# A helical minibinder against D-ribose pyranase

A cysteine sits in a loop of D-ribose pyranase, at the head of a cysteine-glycine-leucine-proline stretch that offers a partner both nonpolar surface and backbone groups. The 91-residue minibinder in this run was modelled against that loop and its surroundings. All structures and outcomes here come from prediction, and no affinity was measured.

Target sequence: MKRRGILHPELSAHLARLGHTDTFVIGDCGLPIPPGVARVDLAVTLGVPGFAEVTDSILAEIEVEAAVIAAEAAGSPAGEVLRARFPGAASVAHEEFKQLTAQARFVVRTGETTPFSNVIVRCGVPF

Starting binder: SRARRRFLEEFERFVEETGKDPEELAREGFYFLLDNLRAEGDDVSSIKRAFEEEGQPPLDAVLDLVDFVVDNAGEAAANRLVSLFFIFLRN

The two are predicted to dock like this:
């Protein structure tokens, strides 16, 4: 049972269904979401909610085994936000990142407008 | 409209800076905006049909979406839609 957890019912349900090695995406408002990948659309307007605050809320609920970010984030303010939260993340070209999102269980769409504010999260096991 | 004029000026600049195919960019952006709007109704269906079934150029289809938002939600909303279009294209 979650405490001070996510109030959004669809997001909570998607997180609860994640198993070991499942992946999901947290992304900015312009990230394309492939057909067939479930969307949890949190974007209220441009910039709301921000990527960092959504990510922190989700990370409080799950164990992370691995993460993937776009290499291009290093040249963006997104790089600082991503490195702080996923220091061991693998980097790939953003075009490859977009292709990998097709394998995700779902994409959480934020209102974030900063370029390359996206992460693929692979779930670990709680121990 | 101001949103329409802004769109055209920024789109021309984006095409010049990137060298990318303007018709493909407009096509991709059109579908992204439709998916974002999730709007229903005769006007949106007509815009989609004109593009998909009647051969309307992709750029004109995007302009019709911008005009639709101006008419139904005002210039500020249309301006945000134009911003979103370019956030998508830079992704």
């Amino acid at each position: 049972m979650k405490r001070r957890g996510i109030l959004h019912p669809e997001l909570s349900a998607h997180l609860a269904r994640l198993g070991h090695t499942d992946t999901f995406v947290i992304g900015d408002c312009g990230l394309p979401i492939p057909p067939g990948v479930a969307r949890v659309d949190l974007a209220v307007t441009l910039g709301v909610p921000g990527f960092a605050e959504v990510t922190d809320s989700i990370l409080a609920e799950i164990e992370v085994e691995a993460a993937v970010i776009a290499a291009e984030a290093a040249g963006s303010p997104a790089g600082e936000v991503l490195r702080a939260r996923f220091p061991g993340a693998a980097s790939v070209a953003h075009e490859e990142f977009k292709q990998l999102t097709a394998q995700a269980r779902f994409v959480v769409r934020t209102g974030e407008t900063t370029p390359f504010s996206n992460v693929i999260v692979r779930c670990g096991v709680p121990f | 409209s101001r949103a329409r004029r802004r769109f055209l000026e920024e789109f021309e600049r984006f095409v010049e800076e990137t060298g990318k195919d303007p018709e493909e960019l407009a096509r991709e952006g059109f579908y992204f905006l439709l998916d974002n709007l999730r709007a229903e109704g005769d006007d949106v269906s007509s815009i989609k049909r004109a593009f998909e079934e009647e051969g309307q150029p992709p750029l004109d289809a995007v302009l019709d979406l911008v005009d639709f938002v101006v008419d139904n939600a005002g210039e500020a909303a249309a301006n945000r839609l134009v911003s979103l279009f370019f956030i998508f294209l830079r992704n």

The binder's helix 2 lay along the target's Gly30 and reached Arg39 and Arg109, both on strands. Helix 5 covered the target's Cys29, Pro32, Leu46 and Thr113, and the binder's last residue approached Asp28, His94 and Lys98.

Each mutant was compared with the working design, the best one up to that point. Changed residues are always the binder's, and the residues they contact are the target's.

## The binder's body and the face of helix 5

The first mutant, L25A/D42Y, changed a leucine in helix 2 and an aspartate in a loop, neither in steady contact with the target. It ranked far worse, and the complex could not be modelled with confidence. The contacts do not explain this, though the changes may have disturbed the binder's own fold.

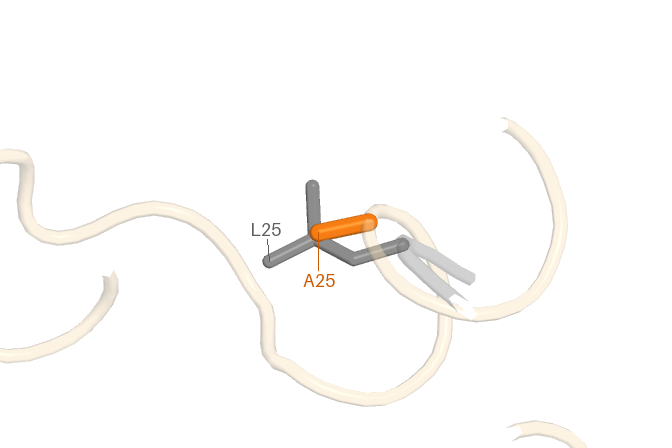
L25A, with no target residue close enough to draw; in the close-ups, old side chains are gray, new ones orange and target residues blue. Each close-up shows one of several predicted models, with close polar atoms joined by dashes; the description keeps to bonds found in a majority of the models.

S83D/I87W/F88L altered helix 5, where Ser83 grazed Leu46, Ile87 rested on Cys29 and Thr113, and Phe88 lay against Pro32. The predicted effect was strongly negative. No reliable placement emerged, perhaps because a charge and a bulky indole had both arrived on a largely nonpolar face.

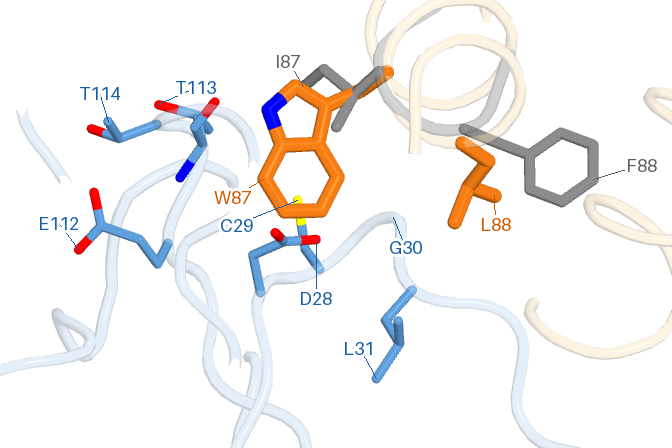
I87W and F88L beside the target's Cys29, Gly30, Leu31 and Thr113.

L84A/I87F replaced both residues covering Cys29, of which Leu84 also touched Leu46 and Ile87 touched Thr113. This was predicted to be highly deleterious and left the binder's position uncertain. Shrinking one side chain while enlarging its neighbour presumably failed to rebuild the same surface.

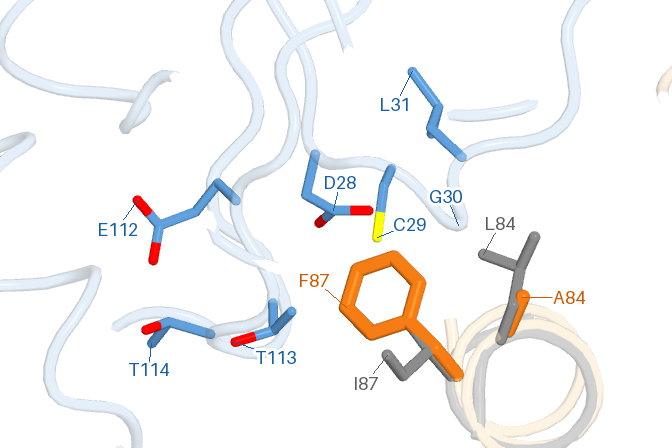
I87F and L84A near the target's Cys29, Gly30 and Thr113.

## The polar contacts and their neighbours

N36Y/N91T changed two asparagines. Asn36 hydrogen-bonded to Arg109. Asn91 bonded to Asp28, His94 and the Gly30 backbone, lay against Gly30, Leu31 and Pro32, and reached Lys98 through its own backbone. The mutant ranked far worse, with no dependable model of the complex. A tyrosine may be too large beside Arg109, but the two changes could not be separated.

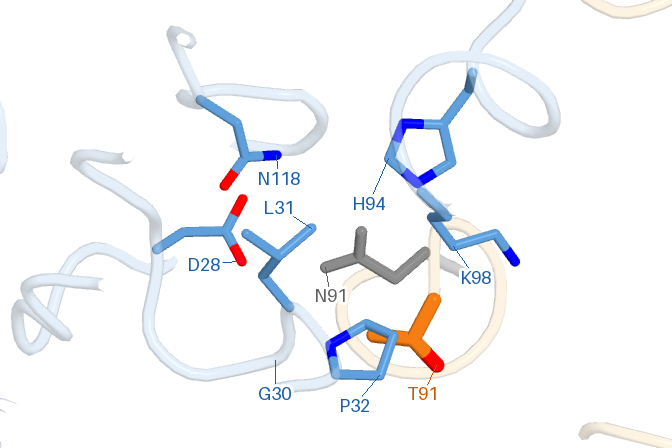
N91T among the target's Asp28, Gly30, His94 and Lys98.

In N36D/R80N, the hydrogen-bond partner of Arg109 became an aspartate, and Arg80, which leaned on Leu46, became an asparagine. The modelled interface improved, and this became the working design. Asp36 formed a salt bridge with Arg109, while Asn80 kept the Leu46 contact. Aspartate adds a complementary charge in nearly the shape of asparagine, a plausible source of the gain, although R80N may have contributed.

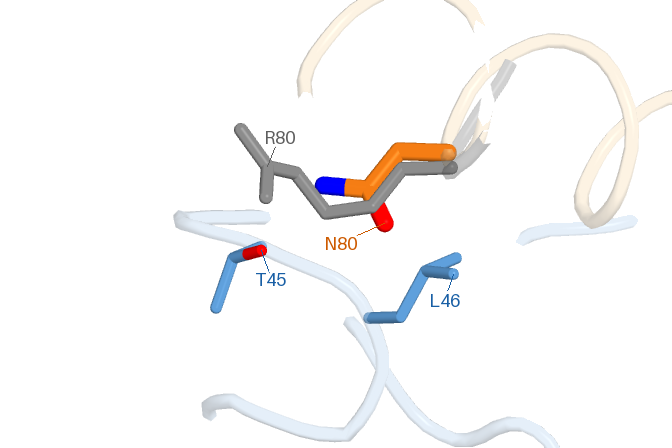
R80N next to the target's Thr45 and Leu46.

F32D/L84Q/N91S replaced Phe32, lying on Gly30 and Pro32; Leu84, now touching only Cys29; and Asn91, bonded to Asp28, His94 and Lys98. It was predicted to bind far worse and gave no trustworthy pose. Putting polar groups in place of two hydrophobic contacts probably did much of the damage.

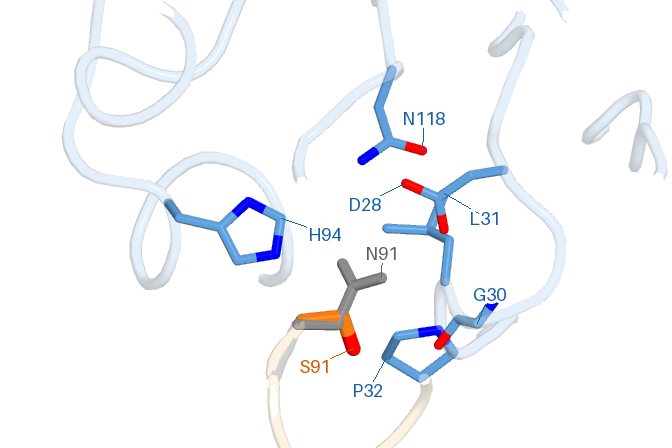
N91S with the target's Asp28, Gly30, Pro32 and His94.

R38I/R90L removed two arginines, Arg38 near the like charge of the target's Arg39, and Arg90 just brushing Phe116. The mutant ranked worse. Ile38 made no steady contact, and Leu90 only skimmed Pro115 and Phe116. The target's Arg39 exchanged its salt bridge with the binder's Asp35 for one with Asp36, and gained a contact with the binder's Ala39. Asp36 also came close to the target's Asp41, so one repulsion may simply have replaced another.

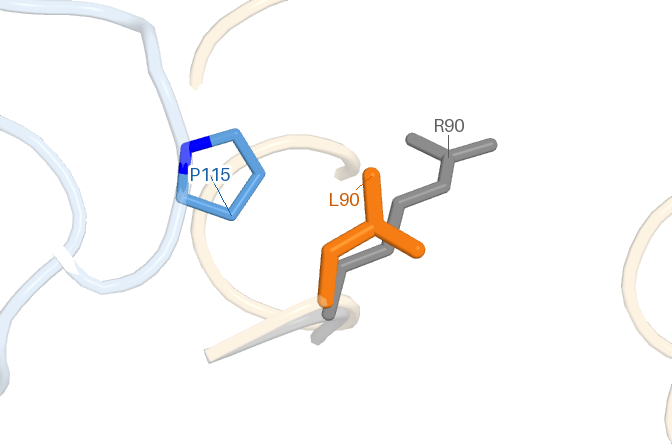
R90L beside the target's Pro115.

D35R/R38M changed Asp35, the salt-bridge partner of the target's Arg39, along with the nearby Arg38. The pair was predicted to be neutral and was not kept. Arg35 hydrogen-bonded to the Ile33 backbone despite lying near Arg39, and Met38 had no steady partner. The binder's Asp36 again took over the bridge and approached Asp41. The new bonds may have offset the lost one.

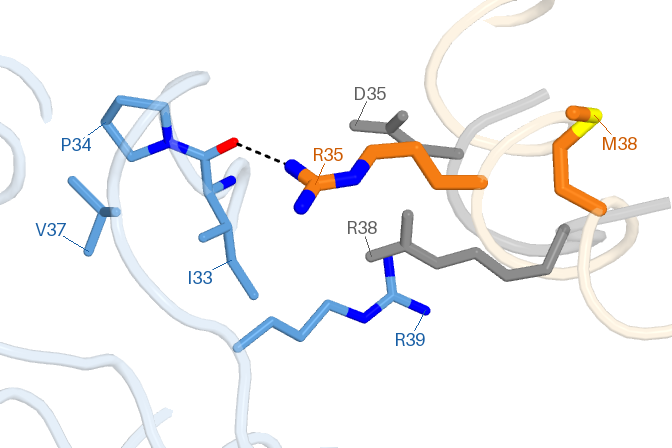
D35R and R38M near the target's Ile33, Pro34 and Arg39.

D36E/L84F lengthened the acid paired with Arg109 and enlarged the leucine on Cys29. The predicted effect was strongly negative, and no convincing complex formed in the model. Charge and hydrophobicity were both conserved, which suggests that size or shape mattered at one or both positions.

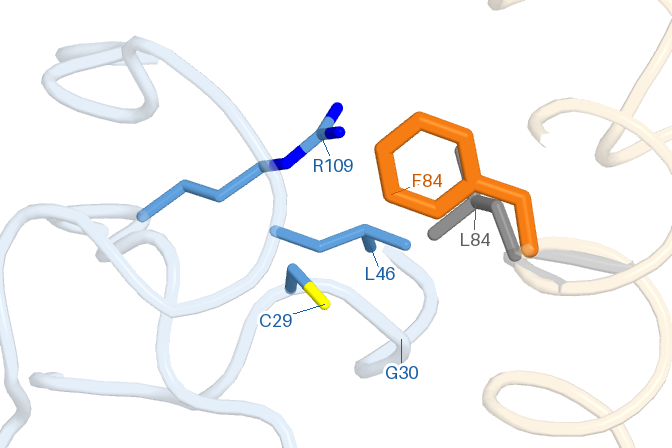
L84F with the target's Cys29, Gly30, Leu46 and Arg109.

## The Cys29 to Pro32 loop and its edges

L84Q/I87F changed the leucine on Cys29 and the isoleucine spanning Cys29 and Thr113. It ranked far worse, with the pose unresolved. As with L84A/I87F, the two aliphatic side chains may have supplied a fit that their replacements could not.

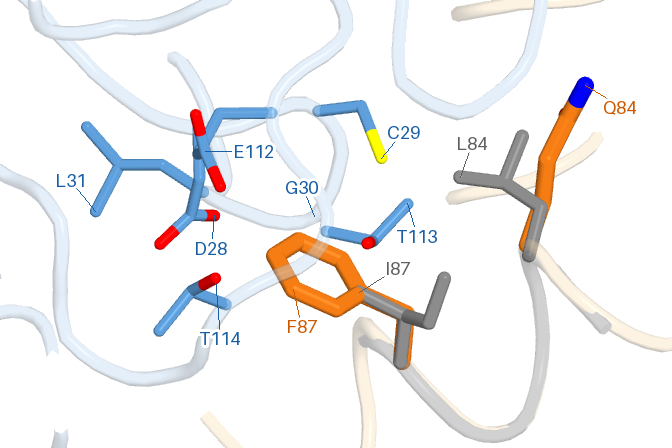
I87F and L84Q by the target's Cys29, Leu31 and Thr113.

D35S/R90Y replaced the aspartate bridging to the target's Arg39 and the arginine at the fringe of Phe116. The mutant was predicted to bind worse. Ser35 still hydrogen-bonded to Arg39, and Tyr90 made only glancing contact with Phe116. The lost charge pair might be responsible, but D35R/R38M had tolerated that loss, and both mutants that replaced Arg90 had declined.

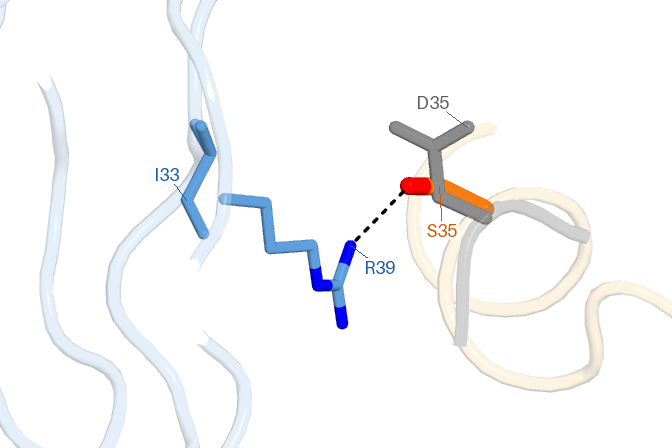
D35S near the target's Ile33 and Arg39.

F32L/L84I/F88Y changed Phe32 on Gly30 and Pro32, Leu84 on Cys29, and Phe88 on Pro32. The modelled interface deteriorated sharply, to the point that the binder could not be placed reliably. Each substitution was conservative, so the loop seems to select for shape as well as nonpolar character.

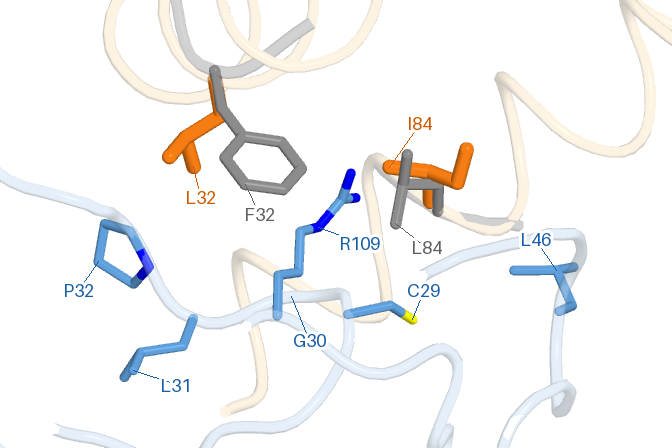
L84I and F32L along the target's Cys29, Gly30, Leu31 and Pro32.

E40K/F88H/N91S combined changes at Glu40, which had no steady contact, Phe88 on Pro32, and Asn91, which touched Gly30 and bonded to Asp28, His94 and Lys98. It ranked far better and became the working design.

His88 stayed against Pro32 and added a hydrogen bond to the Gly30 backbone. Ser91 gave up the asparagine's bonds and settled on Phe116, while Lys40 found no steady partner. Around the target's Arg39, the binder's Ala39 made contact, and both the Asp35 bridge and the Arg38 repulsion disappeared. Histidine offers a flat ring and a polar nitrogen together, which probably suits a proline beside accessible backbone, though no mutant isolated its contribution.

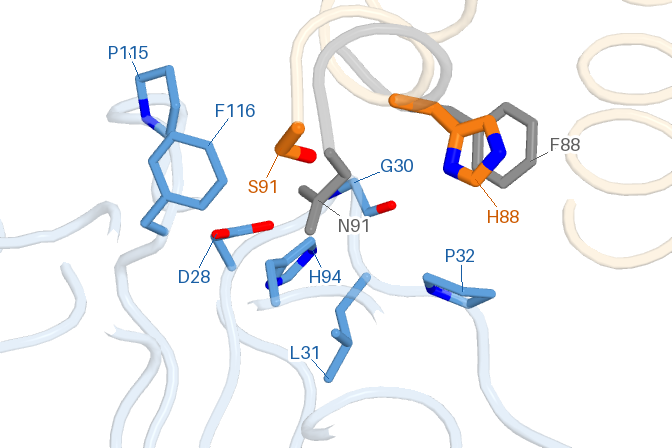
N91S and F88H with the target's Gly30, Pro32, His94 and Phe116.

## Helix 2 and the binder's C-terminus

F7L/A39S/L63A changed Phe7 in helix 1 and Leu63 in helix 4, neither in steady contact with the target, and Ala39, which rested on the target's Arg39. It was predicted to be beneficial and was carried forward as the working design. Ser39 kept that contact, and Leu7 and Ala63 gained none. The binder's Asp35 recovered its salt bridge, although Lys40 now lay near the like charge of Arg109. A small adjustment of the helices may have helped, but the contacts give no clear cause.

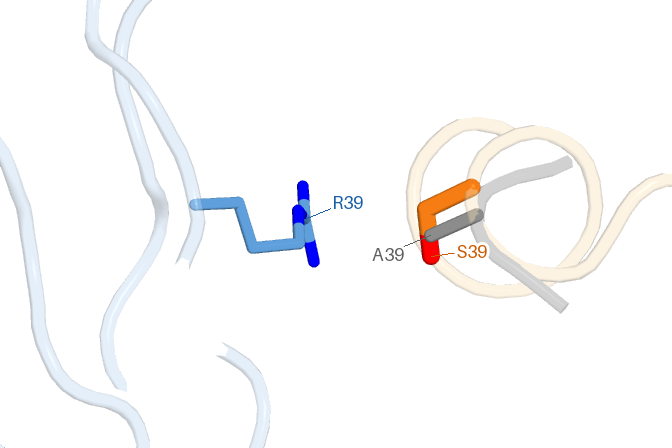
A39S against the target's Arg39.

F32E/S83V replaced the ring over Gly30 and Pro32 and the serine at the edge of Leu46. The mutant was predicted to bind far worse. Glu32 retained only Pro32, while Val83 and Leu84 both met Leu46. The binder's Asp36 displaced Asp35 as partner of the target's Arg39, and Ser39 bonded to Asp41. His88 lost Pro32, and Ser91 lost Pro115, which it had touched in the working design. The extra packing on Leu46 apparently could not make up for poorer coverage of the loop.

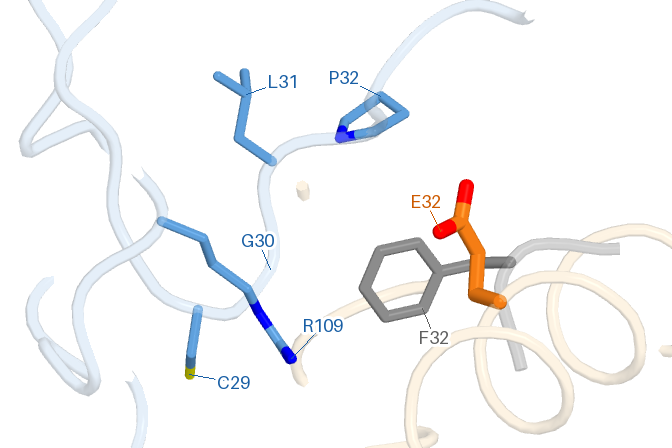
F32E beside the target's Gly30, Pro32 and Arg109.

E28P/F32Y changed Glu28, in slight contact with Lys98, and Phe32 on Gly30 and Pro32. It ranked far worse. Tyr32 nevertheless lay against Cys29, Gly30 and Leu31 and hydrogen-bonded to their backbone and to Arg109, while Pro28 had no steady contact. The binder's Ser39 moved from Arg39 to Asp41, and Ser91 left Pro115 and Phe116 for Gly30. Proline may have distorted helix 2, or the tyrosine hydroxyl may have shifted the binder. Either way, the new hydrogen bonds did not yield a better prediction.

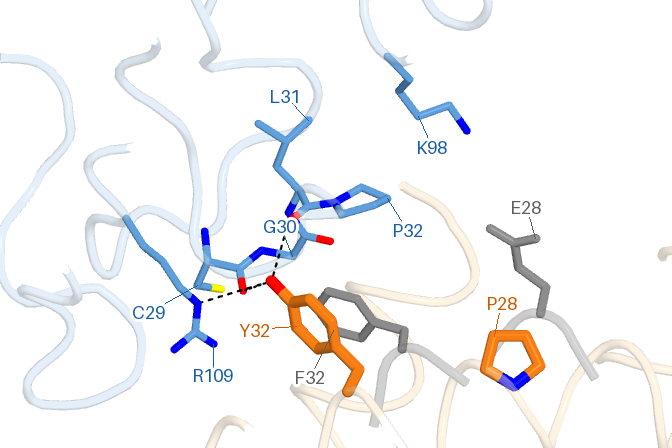
F32Y and E28P with the target's Cys29, Gly30, Lys98 and Arg109.

K40N/L84F/R90K changed Lys40 near Arg109, Leu84 on Cys29, and Arg90 at the margin of Phe116. It was predicted to be highly deleterious, and no credible pose was found. L84F is the likeliest suspect, since every mutant that replaced Leu84 had fared this way, though always with other changes present.

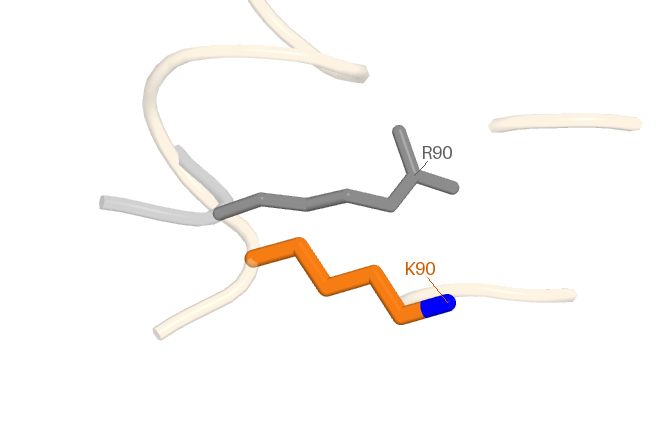
R90K, with no target residue near enough to be shown.

S39A/F51Y/S91N reverted Ser39, on the target's Arg39, and Ser91, on Pro115 and Phe116, and changed Phe51 in helix 3, which had no steady contact. The predicted effect was negative. Ala39 still touched Arg39, and Tyr51 found no partner. Asn91 hydrogen-bonded to Asp28 and the Phe116 backbone in place of the serine's packing. The binder's Asp35 bridge was lost, as was the repulsion between Lys40 and Arg109. This is consistent with serine being preferable at one or both positions, though F51Y may also have mattered.

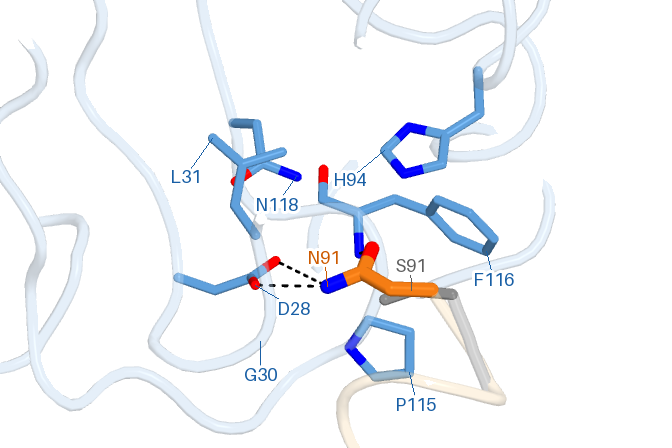
S91N among the target's Asp28, His94, Pro115 and Phe116.

## The whole interface

The best design was the one reached with F7L/A39S/L63A, which also carried N36D/R80N and E40K/F88H/N91S. It ranked far better than the start, and its interface was predicted with confidence.

Final binder: SRARRRLLEEFERFVEETGKDPEELAREGFYFLLDDLRSKGDDVSSIKRAFEEEGQPPLDAVADLVDFVVDNAGEAAANNLVSLFFIHLRS

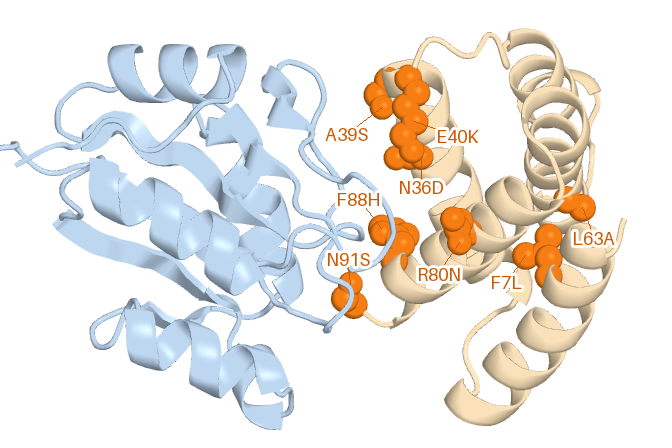
The final complex, with the target pale blue, the binder pale orange and side chains that differ from the start as orange spheres.

The predictions favor a binder that fits closely over the target's Cys29 to Pro32 loop, with phenylalanine at binder position 32, leucine at 84 and isoleucine at 87. Beside them, they favor histidine at 88, which can both rest on Pro32 and bond to the Gly30 backbone.

At the edges, the preferred design has aspartate at 36 for the target's Arg109 and, less strictly, aspartate at 35 for its Arg39. Small serines sit at 39, against that same Arg39, and at 91, against Pro115 and Phe116, while asparagine at 80 suffices for Leu46.

The predictions argue against replacing the binder's Phe32, Leu84 or Ile87, even conservatively. They also give no support to trading Arg90 for a hydrophobic residue or putting proline into helix 2. Because every mutant combined changes, these preferences are firmer for the combinations than for any single residue.